The starting design is a helical minibinder of 90 residues, set against a GFO/IDH/MocA-like oxidoreductase domain-containing protein from Cutibacterium. None of these binders has been made or assayed, so every structure and binding effect is a prediction.

Target sequence: MAELAHRHNIIDGVVHDKLYLPGLVKLRRLVDMGFFGRILSMRGEFGYWVWEGTDVPSQRPSWNYRKTDGGSMTTDMYPHWNYVIEGIIGQTRDVYSQTATHITKRVDEQGNIYNADTDDAAYAIFNVVTPSGDPVIVQMNSSWATRVFRDELLEFQIDGTHGSAVAGLFGCVCQPRGVTPPPPDLESRHP

Starting binder: HNLPADVMRLLLPELEEVVERLERGRASEGSILFVAAMIDHAARKLVLDVDDDDDEDRRLVRIGEEVSEIIRTAKSPEELARRLREALSQ

Predicted structure:
Amino acid sequence: MAELAHRHNIIDGVVHDKLYLPGLVKLRRLVDMGFFGRILSMRGEFGYWVWEGTDVPSQRPSWNYRKTDGGSMTTDMYPHWNYVIEGIIGQTRDVYSQTATHITKRVDEQGNIYNADTDDAAYAIFNVVTPSGDPVIVQMNSSWATRVFRDELLEFQIDGTHGSAVAGLFGCVCQPRGVTPPPPDLESRHP
Amino acid sequence: HNLPADVMRLLLPELEEVVERLERGRASEGSILFVAAMIDHAARKLVLDVDDDDDEDRRLVRIGEEVSEIIRTAKSPEELARRLREALSQ
Repeated sequence: MAELAHRHNIIDGVVHDKLYLPGLVKLRRLVDMGFFGRILSMRGEFGYWVWEGTDVPSQRPSWNYRKTDGGSMTTDMYPHWNYVIEGIIGQTRDVYSQTATHITKRVDEQGNIYNADTDDAAYAIFNVVTPSGDPVIVQMNSSWATRVFRDELLEFQIDGTHGSAVAGLFGCVCQPRGVTPPPPDLESRHP
Repeated sequence: HNLPADVMRLLLPELEEVVERLERGRASEGSILFVAAMIDHAARKLVLDVDDDDDEDRRLVRIGEEVSEIIRTAKSPEELARRLREALSQ
């Protein structure tokens, strides 16, 4: 068993599996309880506030933005996303991805301008099938070129027929169908 | 109950493993940066609630500060891995 765990693929899978994080544990529990009913969609958002690195160095090191040094948003993040998706929702059938290099000229730690030639953002749609055979659309947005500071750093939202939830590093908040606010017109008639 | 500290305790062994895999040529540098970003984020939250009399909290804050500085200043993946291993061994 220990020797099998050192196999190339098994070891890489352990590195990418973050389902033990408190927010994701809670999200997975909601799925296991049937909280969502039929899962319809999931969306994920990862990105944190950084300097762009156009006139001073960014908060991430310069080699993060060079292909020859192994930098890539897609290579770095999609394995993590796939583990979340497959651990919580189901099997990925295919992925459609749009990548970008939003910041093409950057300043390194010595003050030299360099070409940033790898993707610093990736926008993906995963077509996923649950164990029960239901299709789920998953949207994942990942960017190192964003100023928004999220209290949870990253967020995953699941929407289902019976409720929705949003999870991050620390927490998970949910809204069951029964507490969903009625339409404003109906609310005014029935205070 | 201290969720930022709990998250750091869960993530630090992961960072150690990713550093080891990078030293053996079996992981990407991006894997380190993602785990380190989560550690940095949790440490920033911990600083807001640190118990000065709790040695573990102070240790976690120190590690978070070192990880944050190493991420910003390492000039190569090899330097990143070396400095992170040193910080984690304290």

The binder's first helix lies along the target stretch from I11 to P22 and also touches target F170. Its second helix crosses a largely hydrophobic surface that includes target F46, M77, W81, L153 and L169, while the start of the fourth helix rests on target W63. Each variant is built on the working design, the best one so far, and every replacement is in the binder.

What happens with A37→I, where a small alanine in the second helix touches target Y48? Predicted binding is improved. The isoleucine reaches target R60, W144 and L153, although binder E14 and E29 each give up a contact. The larger hydrophobic side chain probably fills space that alanine leaves empty. This variant becomes the working design.

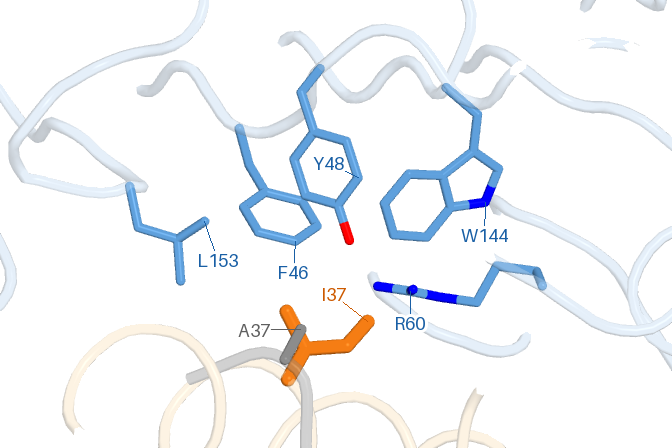
A37→I among target F46, Y48, R60, W144 and L153, with the old side chain gray, the new one orange and target residues blue. Throughout, dashed lines are the polar contacts of just the one model drawn; a bond that most other predictions lack is treated as absent in the text.

How does P4→R fare, replacing a first-helix proline that only grazes target F170? The predicted effect is strongly negative, and no reliable binding pose emerges. So faint a contact hardly explains this; proline may help shape the start of the helix, or arginine may suit the hydrophobic surroundings poorly.

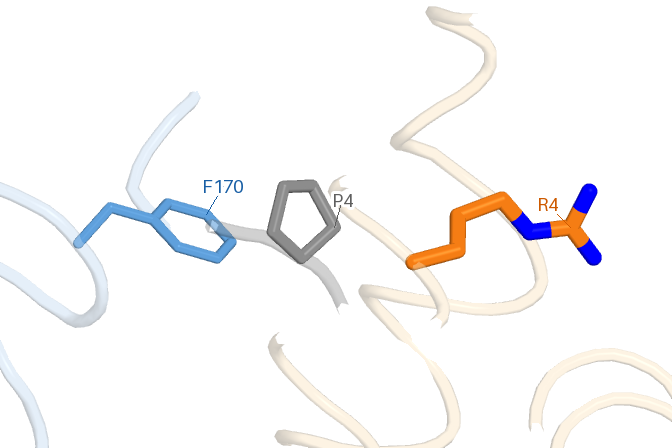
P4→R near target F170, with the variant overlaid on the earlier pose.

What about L3→P/M38→L, where the leucine rests on target F170 and the methionine on target L153 and L169? Predicted binding is essentially unchanged. P3 still meets F170, while L38 keeps only L169. Binder I37 loses target L153, and binder F34 gains target W81. These small trades may cancel, and the working design stays as it is.

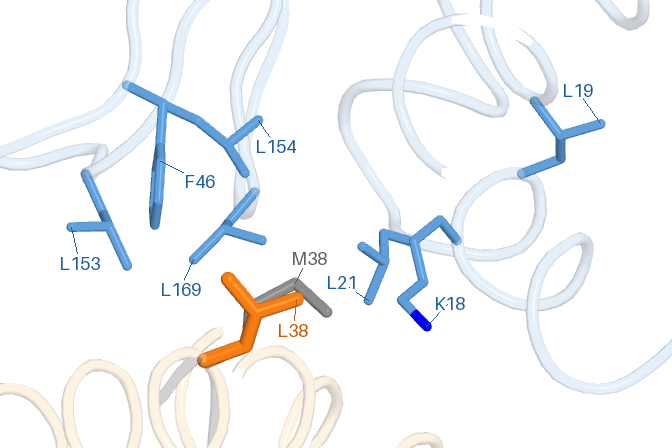
M38→L among target L21, F46, L153, L154 and L169.

Does D57→Q matter, at a third-helix position with no lasting target contact? The variant ranks about level with the working design and is not kept. Glutamine makes no steady contact either, so the lost charge is probably too far from the interface to count here.

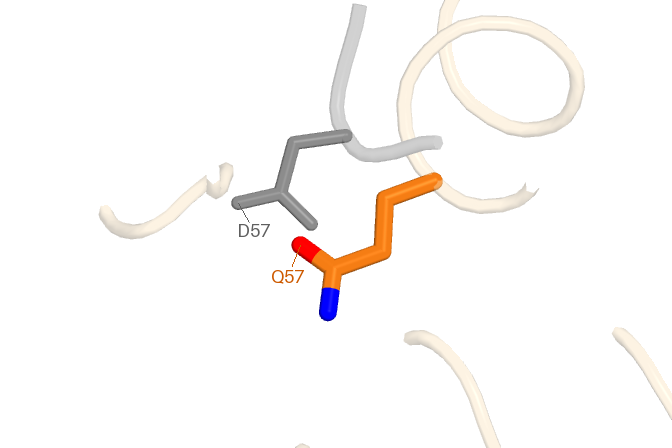
D57→Q, with no target residue near enough to be drawn.

What does M38→Y do to the spot where methionine lies against target L153 and L169? It is predicted to diminish binding sharply, leaving the binder's placement uncertain. Methionine is slender and flexible, and leucine was accommodated here, so a rigid ring with a polar hydroxyl is probably a poor fit among the target's leucines.

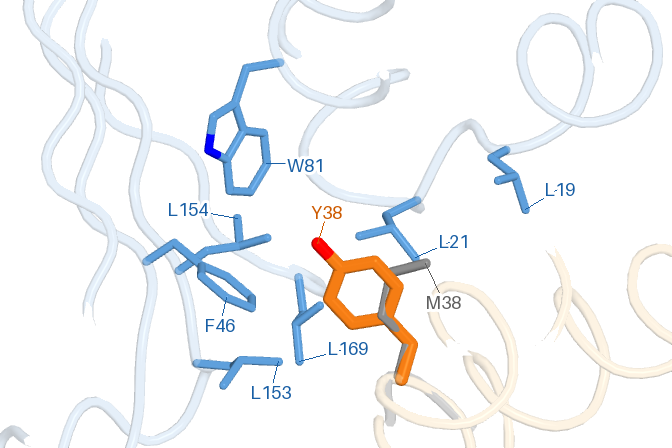
M38→Y amid target L19, L21, F46, W81, L153, L154 and L169.

How does M38→R/K75→R compare, changing that methionine along with a loop lysine that brushes target W63? It ranks far lower, with no dependable pose. Burying a charge among leucines is a plausible cause, but the effect cannot be separated from that of the milder loop replacement.

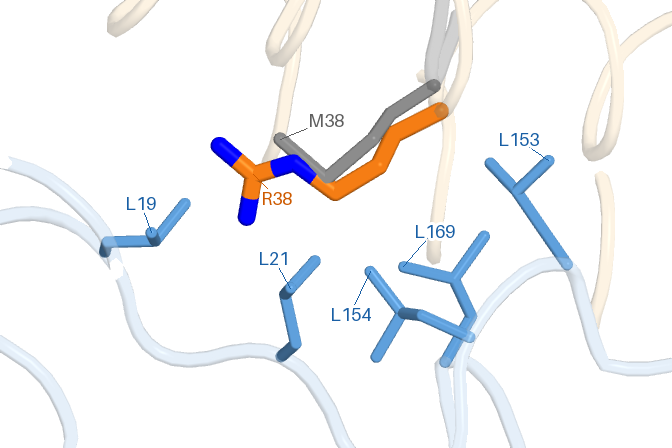
M38→R by target L19, L21, L153, L154 and L169, with the variant overlaid on the earlier pose.

What comes of L3→F/M38→F, putting rings in place of the leucine on target F170 and the methionine on target L153 and L169? Predicted binding is greatly reduced, and again no trustworthy pose is found. Either replacement could be responsible, though together with the tyrosine result this suggests that position 38 lacks room for an aromatic ring.

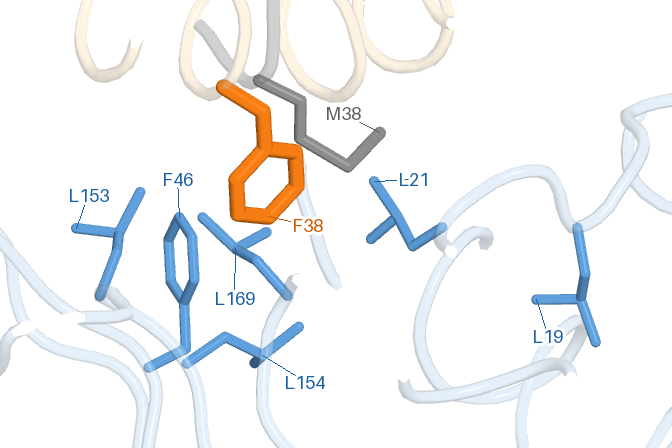
M38→F beside target L19, L21, F46, L153, L154 and L169.

Where does L3→I/V18→E land, given that the leucine contacts target F170 and the valine has no steady partner in the working design? The predicted effect is positive. I3 touches both P22 and F170 of the target, while E18 just reaches target H80. Binder S28 gains a hydrogen bond to target D76 and binder E29 returns to target W63, although binder K45 and L80 each lose some packing. The wider reach of I3 and the new hydrogen bond may both help, but neither replacement is tested alone. Both enter the working design.

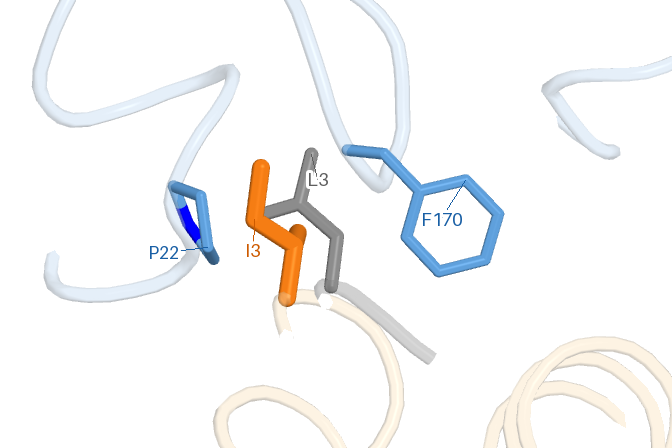
L3→I next to target P22 and F170.

What follows from L10→I/H41→S? The leucine lies on target Y20, and the histidine sits against target F149, L153 and F170 while hydrogen-bonding to the backbone of target D151. The variant is far inferior by the score. I10 moves to target L21, and S41 retains only L153, without the hydrogen bond. Serine seems too short to do the histidine's double job of packing and bonding, though the change at position 10 may contribute.

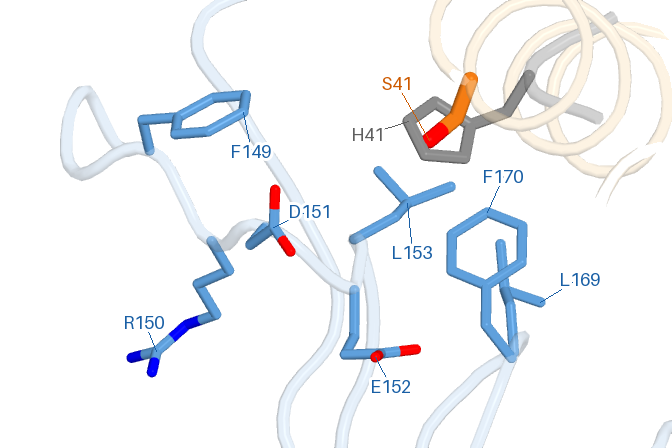
H41→S facing target F149, D151, L153, L169 and F170.

How does L80→I turn out, at a fourth-helix leucine now only skimming target W63? Predicted binding is reduced. Isoleucine does settle against W63, and binder R72 gains target Q59, but binder P77 loses W63 and binder I3 loses target P22. Branching close to the backbone may nudge the helices, so that new contacts come at the expense of existing ones.

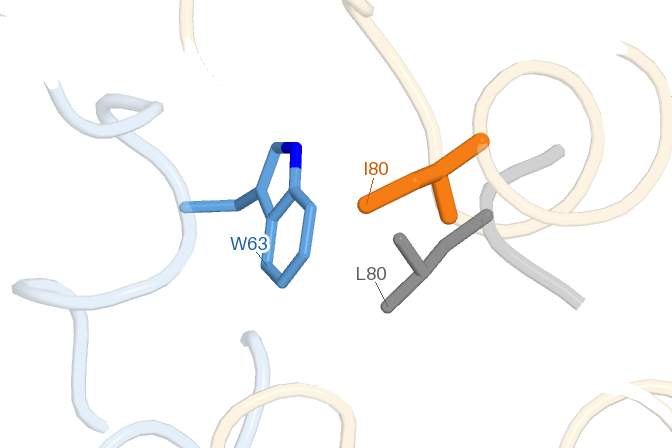
L80→I alongside target W63.

What is the effect of E29→Y/K45→H, where the glutamate leans on target W63 and the lysine touches target F170 and forms a salt bridge with target D151? Predicted binding is about the same. Y29 still lies on W63, and H45 keeps F170 while exchanging the salt bridge for a hydrogen bond to the D151 backbone. Each newcomer appears to cover much of its predecessor's role. The pair is not carried forward.

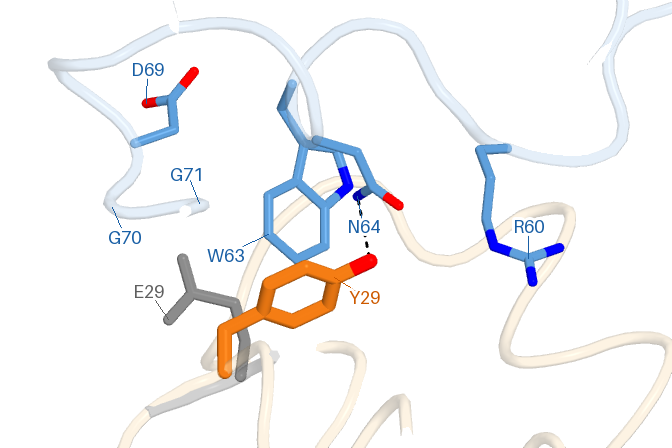
E29→Y near target R60, W63, N64, D69 and G71.

What about R72→Q/P77→I, replacing an arginine in light contact with target Q59, R60 and P61, and a proline resting on target W63? The pair is predicted to diminish binding severely, and the pose cannot be placed with confidence. Proline may both start the fourth helix and offer a flat face to the tryptophan, but the arginine's share of the loss is unknown.

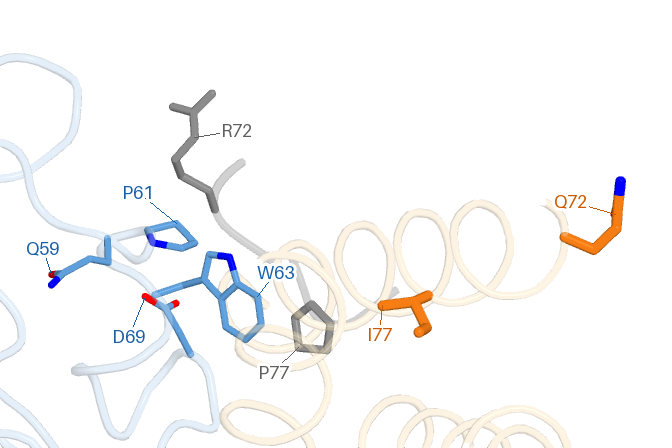
R72→Q/P77→I near target Q59, P61, W63 and D69, with the variant overlaid on the earlier pose.

How does R21→V/F34→W rank? The arginine has no steady contact at this stage, while the phenylalanine nestles among target F46, M77, H80, W81 and L154. The variant ranks much lower. V21 grazes target D12 and V14, W34 loses W81, and the whole binder shifts, giving up the hydrogen bond from its S28 to target D76 and the contact of its I37 with target W144. Tryptophan is plausibly too large for the pocket, although it is not tested alone.

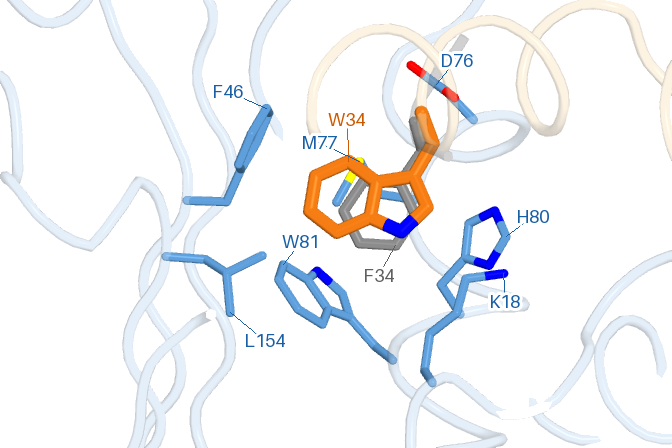
F34→W among target F46, D76, M77, H80, W81 and L154.

What happens with L10→F/F34→V, changing the leucine on target Y20 and that same pocket phenylalanine? The predicted effect is heavily negative. F10 spreads over target Y20, L21 and P22, but V34 reaches only target M77 and H80. An underfilled pocket is the likely problem, with the caveat that the ring at position 10 could also be unhelpful.

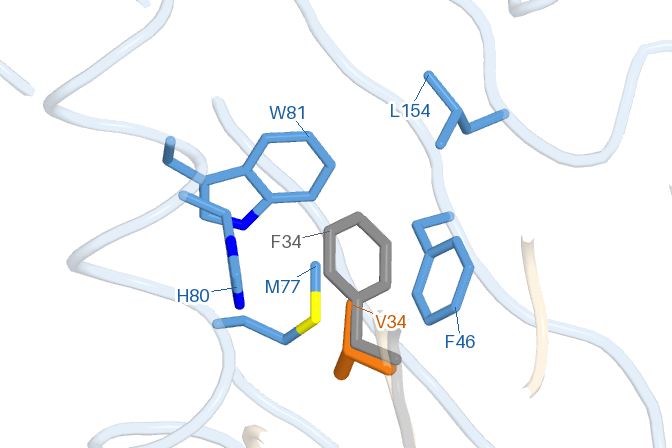
F34→V facing target F46, M77, H80, W81 and L154.

Where does L10→V/E17→R fall, altering the leucine on target Y20 and a glutamate with no steady partner? It is predicted to boost binding. V10 touches both Y20 and L21 of the target, while R17 makes no lasting contact. A compact valine may sit more snugly, or the charge reversal may act at a distance; the contacts do not settle which. Both replacements join the working design.

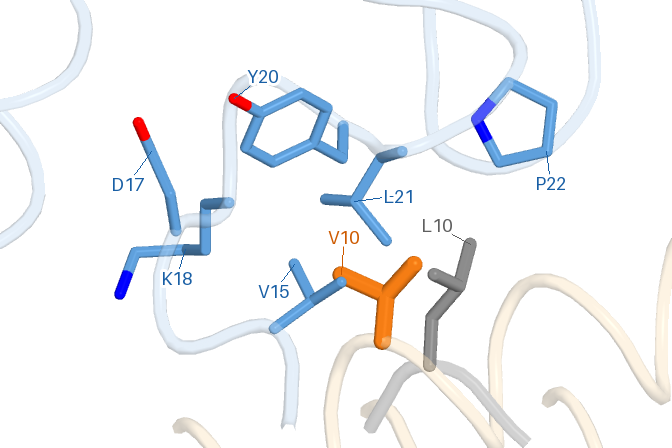
L10→V beside target K18, Y20, L21 and P22.

What does E14→S/K75→Y bring, where the glutamate forms a salt bridge with target K18 and the lysine lightly touches target W63? The variant is inferior by the score. S14 only brushes target D17 and K18, and Y75 gets no better hold on W63. Binder R17 gains target V15, but binder V7, S28 and L33 each lose a contact. The missing salt bridge is a reasonable suspect, though the tyrosine may play a part.

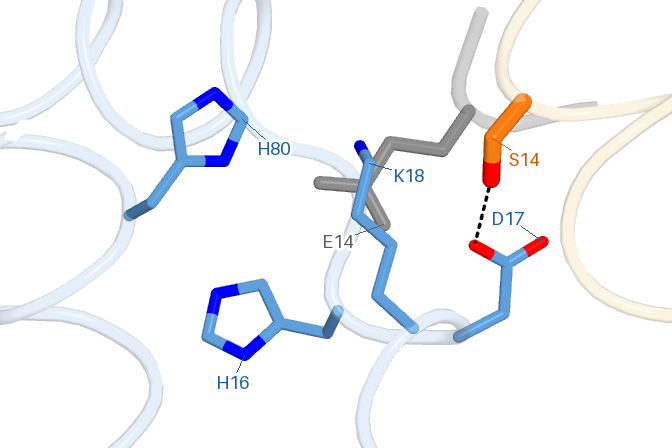
E14→S near target H16, D17, K18 and H80.

How does I3→P/D57→Q fare, replacing the isoleucine on target P22 and F170 and the aspartate that lies away from the interface? Predicted binding is greatly reduced, with no credible pose. This is hard to explain, since P3 and Q57 each appeared in a neutral variant earlier. The working design may have come to rely on I3, a reminder that a replacement tolerated in one background need not be tolerated in another.

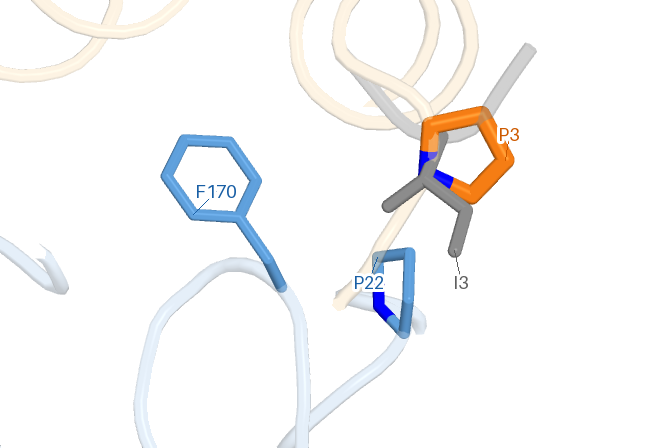
I3→P by target P22 and F170, with the variant overlaid on the earlier pose.

The best design overall carries L3→I/L10→V/E17→R/V18→E/A37→I. It ranks far higher than the starting design, and its interface is predicted with confidence.

Final binder: HNIPADVMRVLLPELEREVERLERGRASEGSILFVAIMIDHAARKLVLDVDDDDDEDRRLVRIGEEVSEIIRTAKSPEELARRLREALSQ

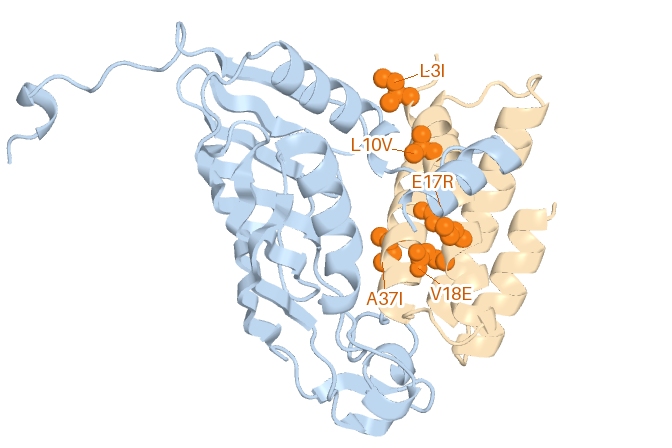
The final complex, with the target pale blue, the binder pale orange and the side chains that differ from the start as orange spheres.

For this target, the predictions favor a closely fitted hydrophobic face on the binder's second helix. That means phenylalanine at 34 for the pocket around target F46, M77, H80 and W81, and isoleucine at 37 against target Y48, W144 and L153. Position 38 suits methionine or leucine beside target L169, and histidine at 41 combines packing with a hydrogen bond to the target D151 backbone. On the first helix, the favored design sets the compact aliphatic side chains I3, V7, V10 and L11 against target Y20, L21, P22 and F170.

Around this core, the predictions favor keeping binder E14 paired with target K18, binder S28 bonded to target D76, a hydrogen-bond donor at 45 for target D151, and binder P77 on target W63. They argue against arginine at 4, tyrosine at 38 and isoleucine at 80. Less certainly, because these came in pairs, they also discourage phenylalanine or arginine at 38, a much larger or smaller residue at 34, a short one at 14 or 41, and proline in place of I3.